The target is adenine phosphoribosyltransferase from Erysipelotrichia: MNKKQQVILEVDQHVRSIPDFPKPGVLFKDIVPVFEHIDYCQKVIDVMLDELKENKIEFNKIVCPEARGFLFGVPLGLATKTGVVLARKANKLPLPGTKISYELEYGIEALEISKDSIQPGDKVLIVDDLLATGGSAKALGQIIELNKAEVSGVLFYLELTPLKGREALSKYKVLSIVPIET

The starting antibody Fv, with each chain numbered sequentially: VH: QVQLQESGPGLVKPSETLSLTCTVSGGSINFYIYLWGWIRQPPGKGLEWIGSINYKGVAYYNPSLKSRVTISVDTSKNQFSLKMNSMTAADTAVYYCAREHILVPSFSEWEPLDFFLYWGQGTLVTVSS VL: QSALTQPPSVSGAPGQRVAISCTGSSAYIGDDNDVHWYQQLPRTAPKLLIYGNDKRASGVPDRFSGSQSGTSASLVITGLQPEDEADYFCQSYSSSTDETVFGTGTKVTVL

Co-folded model of the target and the binder:
Amino acid sequence: MNKKQQVILEVDQHVRSIPDFPKPGVLFKDIVPVFEHIDYCQKVIDVMLDELKENKIEFNKIVCPEARGFLFGVPLGLATKTGVVLARKANKLPLPGTKISYELEYGIEALEISKDSIQPGDKVLIVDDLLATGGSAKALGQIIELNKAEVSGVLFYLELTPLKGREALSKYKVLSIVPIET
Amino acid sequence: QVQLQESGPGLVKPSETLSLTCTVSGGSINFYIYLWGWIRQPPGKGLEWIGSINYKGVAYYNPSLKSRVTISVDTSKNQFSLKMNSMTAADTAVYYCAREHILVPSFSEWEPLDFFLYWGQGTLVTVSS
Amino acid sequence: QSALTQPPSVSGAPGQRVAISCTGSSAYIGDDNDVHWYQQLPRTAPKLLIYGNDKRASGVPDRFSGSQSGTSASLVITGLQPEDEADYFCQSYSSSTDETVFGTGTKVTVL
């Protein structure tokens, strides 16, 4: 059993199942406890690094969105000695920069990075905790491309496969560690 | 894009049971972040929530209708259904099925909202002898 | 017996502002309850217009806005257009009663 299969097998031990949230009979999956068990968190990061190497993903910058994307982007930056650019909700940054609004099934949201955080020619890895519909990662890809940089890959811890976010990101190399099928 | 389509009889006799099915295409019903709802609207009147169901068969009902309503789900057919007993003329309405969003991703977070995003076109059910 | 009450109708000329209220008990509108709004054009299914009290759904023009304060919510249409003539419904969910409720509905007439 390889490291990735081990991380997948252990997911239910470290992802908290919250019964009856937000409604009776629903079982919500809360990933926050992953960071309470640092040995498992380290295994997840190690698998991410192996996946990046196996897929020959080369990057000199990481971009990750608030809030939980930061929790994977920063450890990867430390492990690879790579600078990490934090994307925030629009109009939250003290030094404004490139902003993209994007449509969701139900509404519009916007992400922003600070001015000059991404330079022309940068090779950027996008990192987030969860791939749902892919909208936020697609918006980050647009921000990167508007700054004359290139998206080298898009990396997630969890993927909600029924939401088909991978298809929305089809122009990029998409990696995910743990698929959630139901 | 996900699409919902109601099917069933347009005419039901008084005291009999209405049976409607909603067929979902372009997306899976077997997923925990959604509920699947039935809403009706008598001609010229407002919307009334009948009930909702999750992918595991846990159902939620309008208390005023609960005694005569059963909602079920068949994930293998990607369908959910409504049965309503003891129909009367007051039950004449357009019946809608809808996908109810109860966990909405936003900026790497989940928001517990509760709204109906995708609706079927509606089917008129007339209760008459 | 409706948990959410709306005025039956409002009207305005093109370009004017109209407001639609939605009032209920604290079980249905309050700190723990978000209000959503739907537009229903004649002979069509309802369409989500505002979600989470004040967020516009995809494709909804800026002239639509929502707000919530206390046990009341409001939908405001500025710059009223002829195509805004429709029925409008508020909706919420109460975790304390496990009920989804729609408001009584408001017909907007453009004069």
């Amino acid at each position: 059993m390889n490291k990735k299969q081990q991380v997948i097998l252990e997911v239910d031990q470290h992802v908290r199942s919250i019964p009856d949230f937000p409604k009776p009979g629903v079982l919500f999956k809360d990933i926050v406890p992953v960071f309470e068990h640092i040995d498992y968190c380290q295994k997840v990061i190690d698998v991410m690094l192996d996946e990046l190497k196996e897929n020959k993903i080369e990057f000199n910058k990481i971009v990750c969105p608030e809030a939980r994307g930061f929790l994977f982007g920063v450890p990867l930056g430390l492990a690879t000695k790579t600078g990490v650019v934090l994307a925030r909700k629009a109009n939250k940054l003290p030094l404004p920069g490139t902003k993209i609004s994007y449509e969701l099934e139900y509404g519009i949201e916007a992400l922003e990075i600070s001015k000059d955080s991404i330079q022309p020619g940068d090779k950027v890895l996008i990192v987030d905790d969860l791939l749902a519909t892919g909208g936020s990662a697609k918006a980050l890809g647009q921000i990167i491309e508007l700054n004359k940089a290139e998206v080298s890959g898009v990396l997630f811890y969890l993927e909600l496969t029924p939401l088909k976010g991978r298809e929305a990101l089809s122009k990029y190399k998409v990696l995910s560690i743990v698929p959630i099928e139901t | 894009q996900v699409q919902l389509q109601e099917s069933g009889p347009g005419l039901v006799k008084p005291s009999e049971t209405l049976s409607l099915t909603c067929t979902v295409s372009g997306g899976s019903i077997n997923f925990y972040i959604y509920l699947w709802g039935w809403i009706r609207q008598p001609p010229g009147k407002g919307l009334e929530w009948i009930g909702s169901i999750n992918y595991k068969g846990v159902a939620y009902y309008n208390p005023s209708l609960k005694s005569r309503v059963t909602i079920s789900v068949d994930t293998s057919k990607n369908q959910f259904s409504l049965k309503m007993n003891s129909m009367t003329a007051a039950d004449t309405a357009v019946y809608y099925c809808a996908r109810e969003h109860i966990l909405v991703p936003s900026f790497s977070e989940w928001e517990p909202l509760d709204f109906f995003l995708y609706w079927g076109q509606g089917t008129l059910v007339t209760v008459s002898s | 017996q409706s948990a959410l009450t709306q005025p039956p109708s409002v009207s305005g000329a093109p370009g004017q502002r109209v407001a639609i209220s939605c009032t209920g008990s604290s079980a249905y509108i309050g700190d723990d309850n978000d209000v959503h709004w739907y537009q229903q054009l004649p002979r069509t299914a309802p369409k989500l217009l505002i979600y989470g009290n004040d967020k516009r759904a995809s494709g909804v023009p800026d002239r639509f806005s929502g707000s919530q304060s206390g046990t009341s919510a409001s939908l405001v249409i500025t710059g009223l257009q002829p195509e805004d003539e429709a029925d409008y419904f508020c909706q919420s969910y109460s975790s304390s009663t496990d009920e989804t409720v729609f408001g009584t509905g408001t017909k907007v007439t453009v004069l």

All structures and binding effects here are computed, and only experiments could confirm them.

What does light R56Y do in CDR-L2, where the arginine only grazes the target's Tyr106, Gly107 and Ile108?

Prediction: The variant ties with the starting design, which remains the reference, our best design so far. Tyrosine skims the same residues, suggesting that neither side chain adds much here.

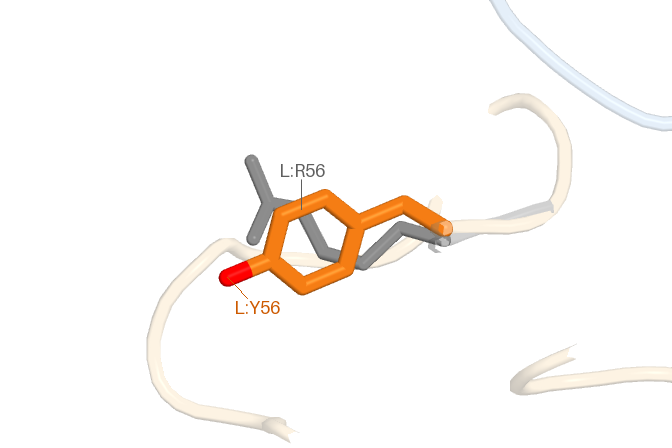
Light R56Y, with the old side chain gray and the new one orange; target residues, blue in the close-ups, are too distant to appear here. Each close-up shows one of several predicted models, with close polar atoms joined by dashes; a bond that most other predictions lack is treated as absent in the text.

Heavy Ser108, in CDR-H3, hydrogen-bonds to the target's Asp128 and, through its own backbone, to target Arg68. What happens with heavy S108F?

Prediction: It ranks lower and is dropped. No reliable binding pose emerges, so the idea that the ring is too bulky for this spot is only an inference.

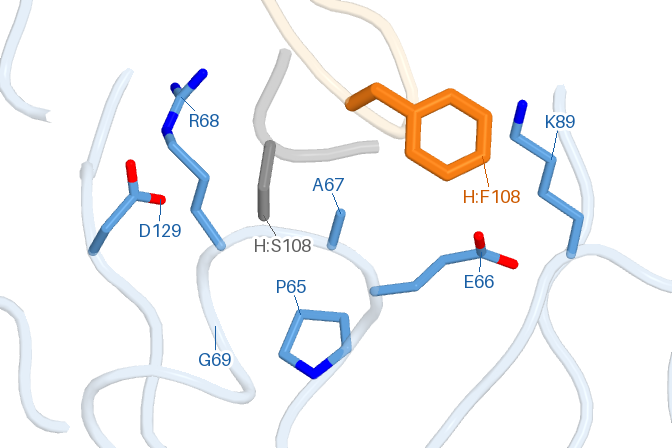
Heavy S108F, laid onto the earlier design's pose, near target Pro65 through Gly69, Lys89 and Asp129.

How does light S58T fare, at a CDR-L2 serine that hydrogen-bonds to the target backbone at Leu104, Tyr106 and Gly107?

Prediction: The substitution is computed to be favorable and joins the reference. Threonine keeps those bonds and adds packing against target Glu103 and Gly107. Its extra methyl group probably explains the gain, which comes despite lost heavy-chain contacts with target Gly25 and Leu163.

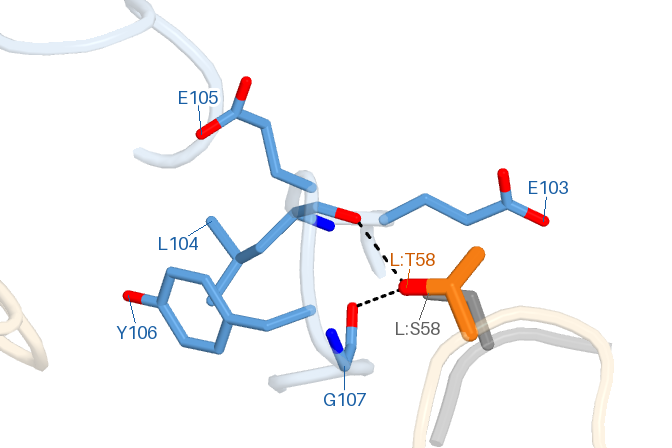
Light S58T beside the target stretch from Glu103 to Gly107.

Heavy Phe107, in CDR-H3, lies against the target's Lys89, Glu109, Ala110 and Leu111 and shares a backbone hydrogen bond with its Ala67. What comes of heavy F107Y?

Prediction: This variant ranks higher and becomes the reference. The ring still rests on target Lys89, Glu109 and Leu111, while packing on Ala110 gives way to a hydrogen bond with its backbone. The added hydroxyl seems to find a partner without displacing the ring.

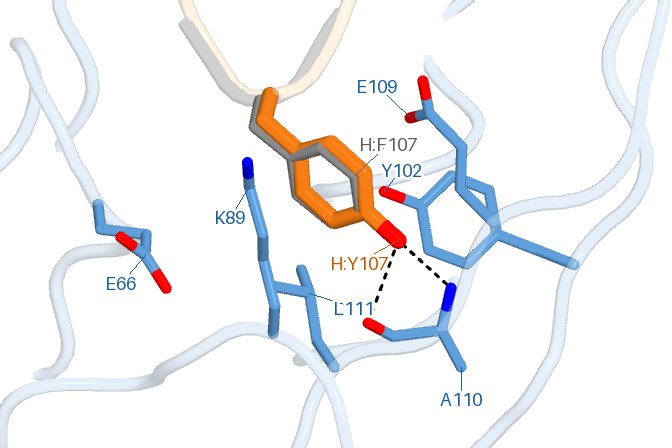
Heavy F107Y among target residues including Lys89, Glu109, Ala110 and Leu111.

What about heavy Y34F + S106Y + D114N? In CDR-H1, Tyr34 brushes target Glu105 and Leu163; in CDR-H3, Ser106 hydrogen-bonds to target Glu109 and Asp114 forms a salt bridge with target Lys23.

Prediction: The combination is inferior by the score, so the reference stands. Heavy Phe34 packs against target Leu163, and heavy Tyr106 against target Lys89 and Glu109, but the hydrogen bond and salt bridge are gone. Those polar losses may outweigh the packing, though no single substitution can be blamed.

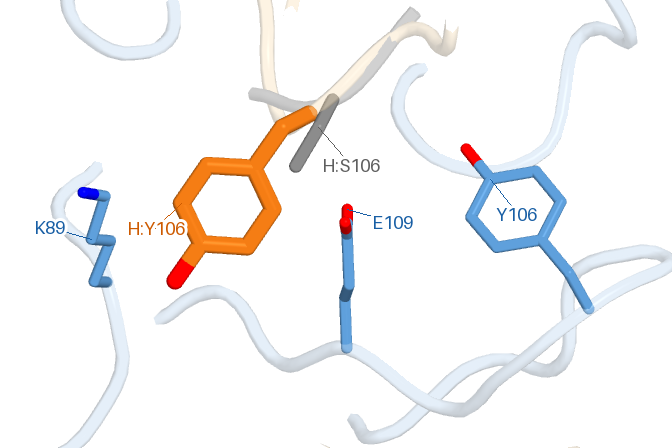
Heavy S106Y with target Lys89, Tyr106 and Glu109.

Heavy Tyr55, in CDR-H2, hardly reaches target Thr182. Heavy Leu103 rests on target Pro22 and Phe28, and heavy Ser108 contacts target Arg68 and Asp128. Where does heavy Y55S + L103V + S108N land?

Prediction: It ranks lower and is set aside. Heavy Ser55 and Asn108 make no lasting target contact, and heavy Val103 touches target Tyr106 instead of the leucine's partners. Lost hydrophobic packing and the lost bond to target Asp128 could both contribute.

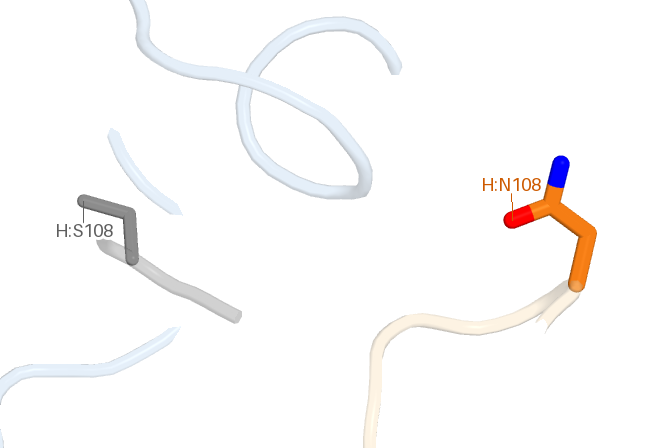
Heavy S108N, with the old binder laid onto the new pose and no target residue near enough to draw.

What is the effect of heavy Y60N, where the CDR-H2 tyrosine covers target Lys23 and Pro24 and hydrogen-bonds to that proline's backbone?

Prediction: The ranking is essentially unchanged, and the reference keeps its tyrosine. Asparagine retains only a faint touch on target Lys23. The contacts do not explain why this loss is tolerated.

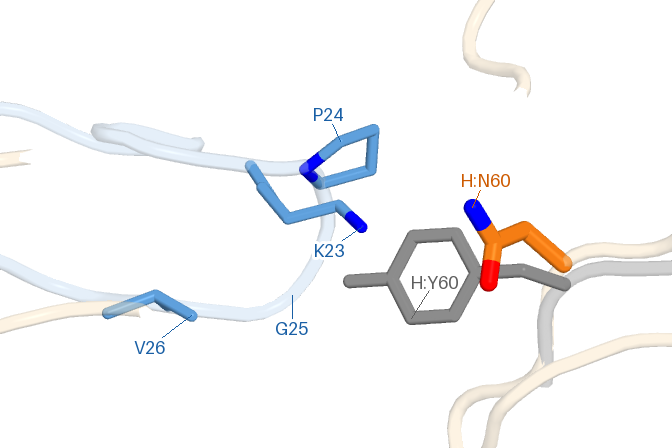
Heavy Y60N next to target Lys23, Pro24, Gly25 and Val26.

Heavy Ile102, in CDR-H3, sits on target Pro22 and Lys23; light Tyr51, in the framework, on target Tyr106 and Gly107; and light Asp98, in CDR-L3, on target Pro24. How does heavy I102T + light Y51R + light D98W compare?

Prediction: It is superior by the score, and all three substitutions enter the reference. Heavy Thr102 keeps the old partners and adds target Val26. Light Arg51 lies against target Tyr106 and hydrogen-bonds to its backbone, while light Trp98 meets target Pro24. The new bond may help, as may an aromatic face against proline, but their shares cannot be separated.

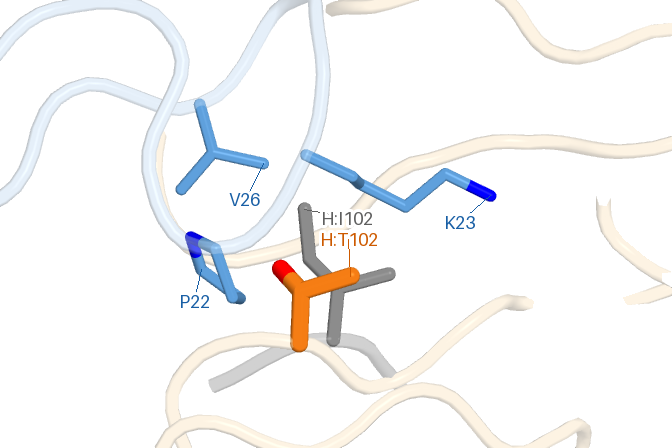
Heavy I102T with target Pro22, Lys23 and Val26.

What follows from heavy P105I + heavy D114Y + light W98Y? Heavy Pro105, in CDR-H3, touches target Ala132 and bonds through its backbone to target Tyr106. Heavy Asp114 pairs with target Lys23, and light Trp98 leans on target Pro24.

Prediction: The set is computed to be strongly unfavorable and is discarded. Heavy Ile105 adds packing with target Leu130, and light Tyr98 stays on target Pro24. Heavy Tyr114 presses against target Pro22 and Lys23 but cannot balance the lysine's charge. That missing salt bridge is a plausible cause, although the other substitutions may matter too.

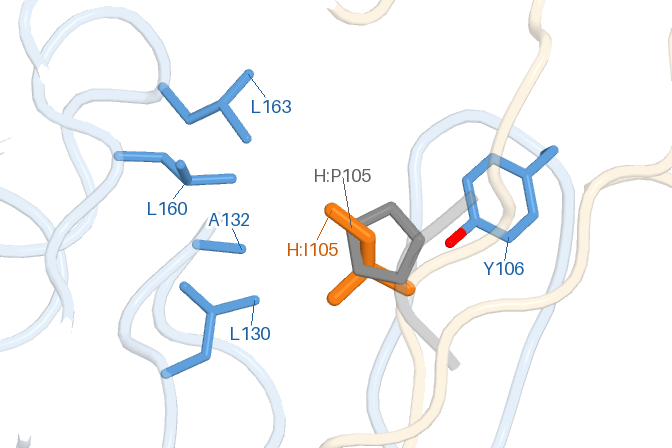
Heavy P105I near target Tyr106, Leu130, Ala132, Leu160 and Leu163.

And heavy D114E alone, at the aspartate that both packs against target Lys23 and forms a salt bridge with it?

Prediction: It ranks far lower, so aspartate stays. Glutamate merely grazes target Pro22 and Lys23, and heavy Ser108 loses its hydrogen bonds to target Asp128 and Asp129. Charge alone is apparently not enough: the longer side chain may misplace the carboxylate and disturb other parts of CDR-H3.

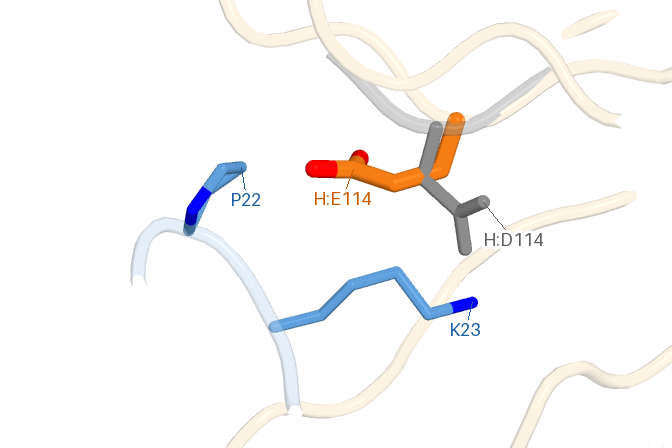
Heavy D114E beside target Pro22 and Lys23.

Heavy Pro112, in CDR-H3, nestles against target Phe21 and Pro22. How does heavy P112Q do?

Prediction: It is computed to be about neutral and is not carried forward. Glutamine packs against the same residues, which suggests that the proline ring is not essential here.

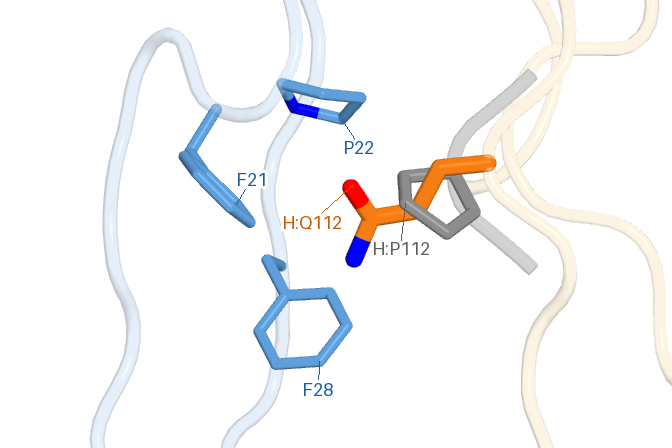
Heavy P112Q with target Phe21, Pro22 and Phe28.

In the current reference, heavy Ser108 hydrogen-bonds to target Arg68, Gly69, Asp128 and Asp129. What does heavy S108G bring?

Prediction: The variant is roughly level with the reference, which is retained. Glycine makes only glancing contact with target Glu66, Ala67 and Arg68, so the contacts alone do not account for the tie. Alongside the phenylalanine variant and the combination containing asparagine, this hints that small size matters more here than the hydroxyl.

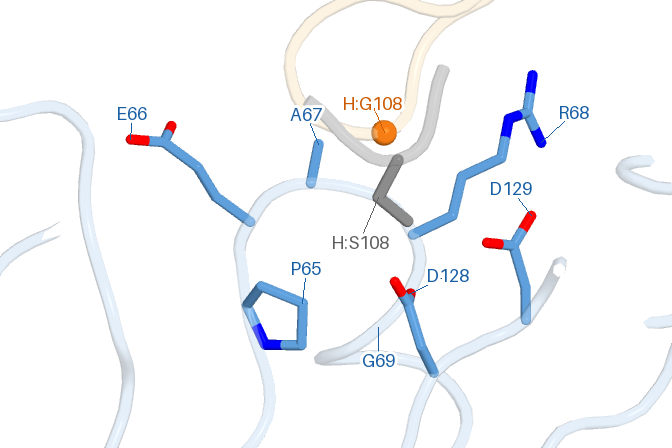
Heavy S108G amid target Pro65 through Gly69, Asp128 and Asp129.

What does heavy P112M do to the design, replacing the proline that sits on target Phe21 and Pro22?

Prediction: Methionine ranks higher and is adopted into the reference. It keeps both partners and also reaches target Phe28. Since the polar glutamine brings no gain, the likely advantage is a flexible, nonpolar side chain that fits against both aromatic rings. New backbone bonds from heavy Ser108 to the target may also contribute.

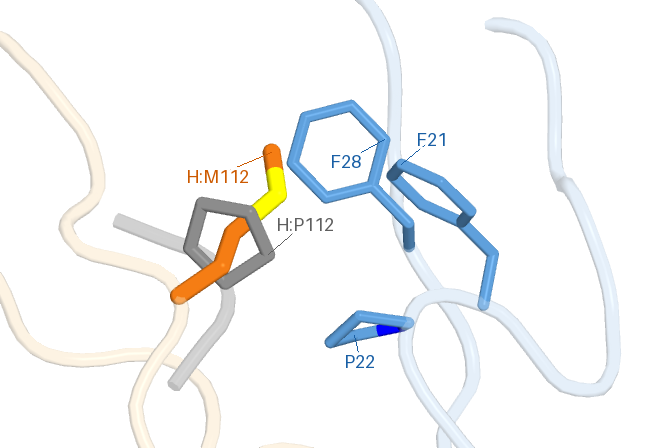
Heavy P112M with target Phe21, Pro22 and Phe28.

Heavy Arg99, at the start of CDR-H3, forms a salt bridge with target Glu105. How does heavy R99L turn out?

Prediction: It is far inferior by the score, and arginine remains. Leucine has no stable contact with the target. Heavy Tyr34 and His101 pick up hydrogen bonds to target Glu105, but these apparently cannot make up for the lost charge pair and the lost CDR-H1 packing on target Lys23, Leu160 and Leu163.

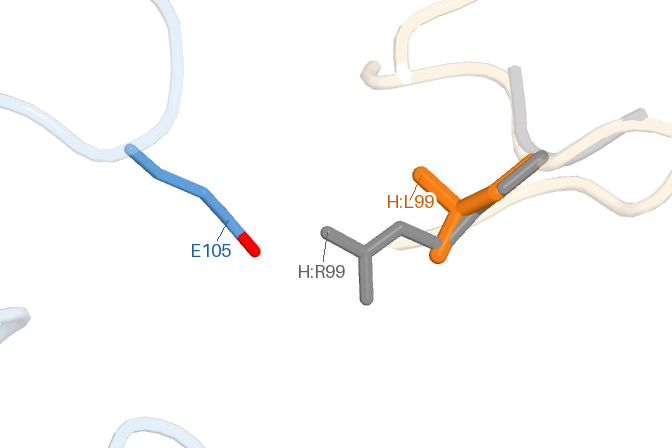
Heavy R99L beside target Glu105.

The best design overall is the reference carrying heavy I102T + F107Y + P112M and light Y51R + S58T + D98W. It ranks far higher than the start, and its interface is predicted with confidence.

Its sequence: VH: QVQLQESGPGLVKPSETLSLTCTVSGGSINFYIYLWGWIRQPPGKGLEWIGSINYKGVAYYNPSLKSRVTISVDTSKNQFSLKMNSMTAADTAVYYCAREHTLVPSYSEWEMLDFFLYWGQGTLVTVSS VL: QSALTQPPSVSGAPGQRVAISCTGSSAYIGDDNDVHWYQQLPRTAPKLLIRGNDKRATGVPDRFSGSQSGTSASLVITGLQPEDEADYFCQSYSSSTWETVFGTGTKVTVL

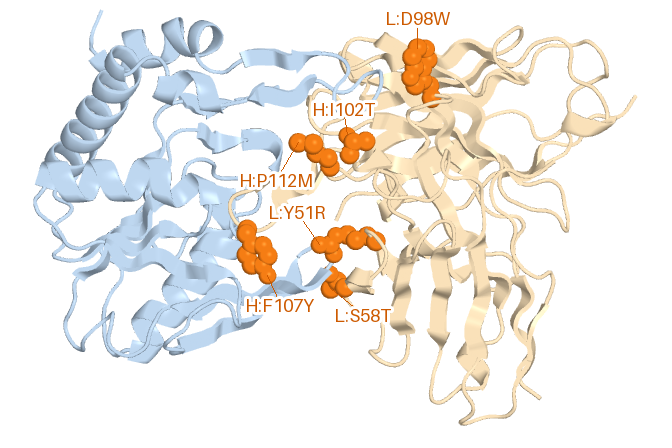
The final complex, with the target pale blue, the binder pale orange and side chains that differ from the start as orange spheres.

Against this target, the predictions favor an interface carried mainly by CDR-H3, with well-placed charges: heavy Arg99 opposite target Glu105, and heavy Asp114, alongside the untested heavy Glu100, opposite target Lys23. Heavy Phe31, Tyr32 and Trp110 supply aromatic packing around target Leu160, though no variant probes them.

The favored single substitutions keep most existing contacts and extend them. Heavy 107 prefers a ring with a hydroxyl for the backbone of target Ala110, heavy 112 a flexible hydrophobic chain that reaches target Phe28, and light 58 a threonine that both hydrogen-bonds and packs. Heavy Thr102, light Arg51 and light Trp98 are supported only as a group, while light 56 and heavy 60 tolerate the replacements tried.

For predicted binding, it appears best to avoid bulk at heavy 108, the loss of arginine at heavy 99, and anything that breaks the salt bridge at heavy 114, even a change as conservative as aspartate to glutamate.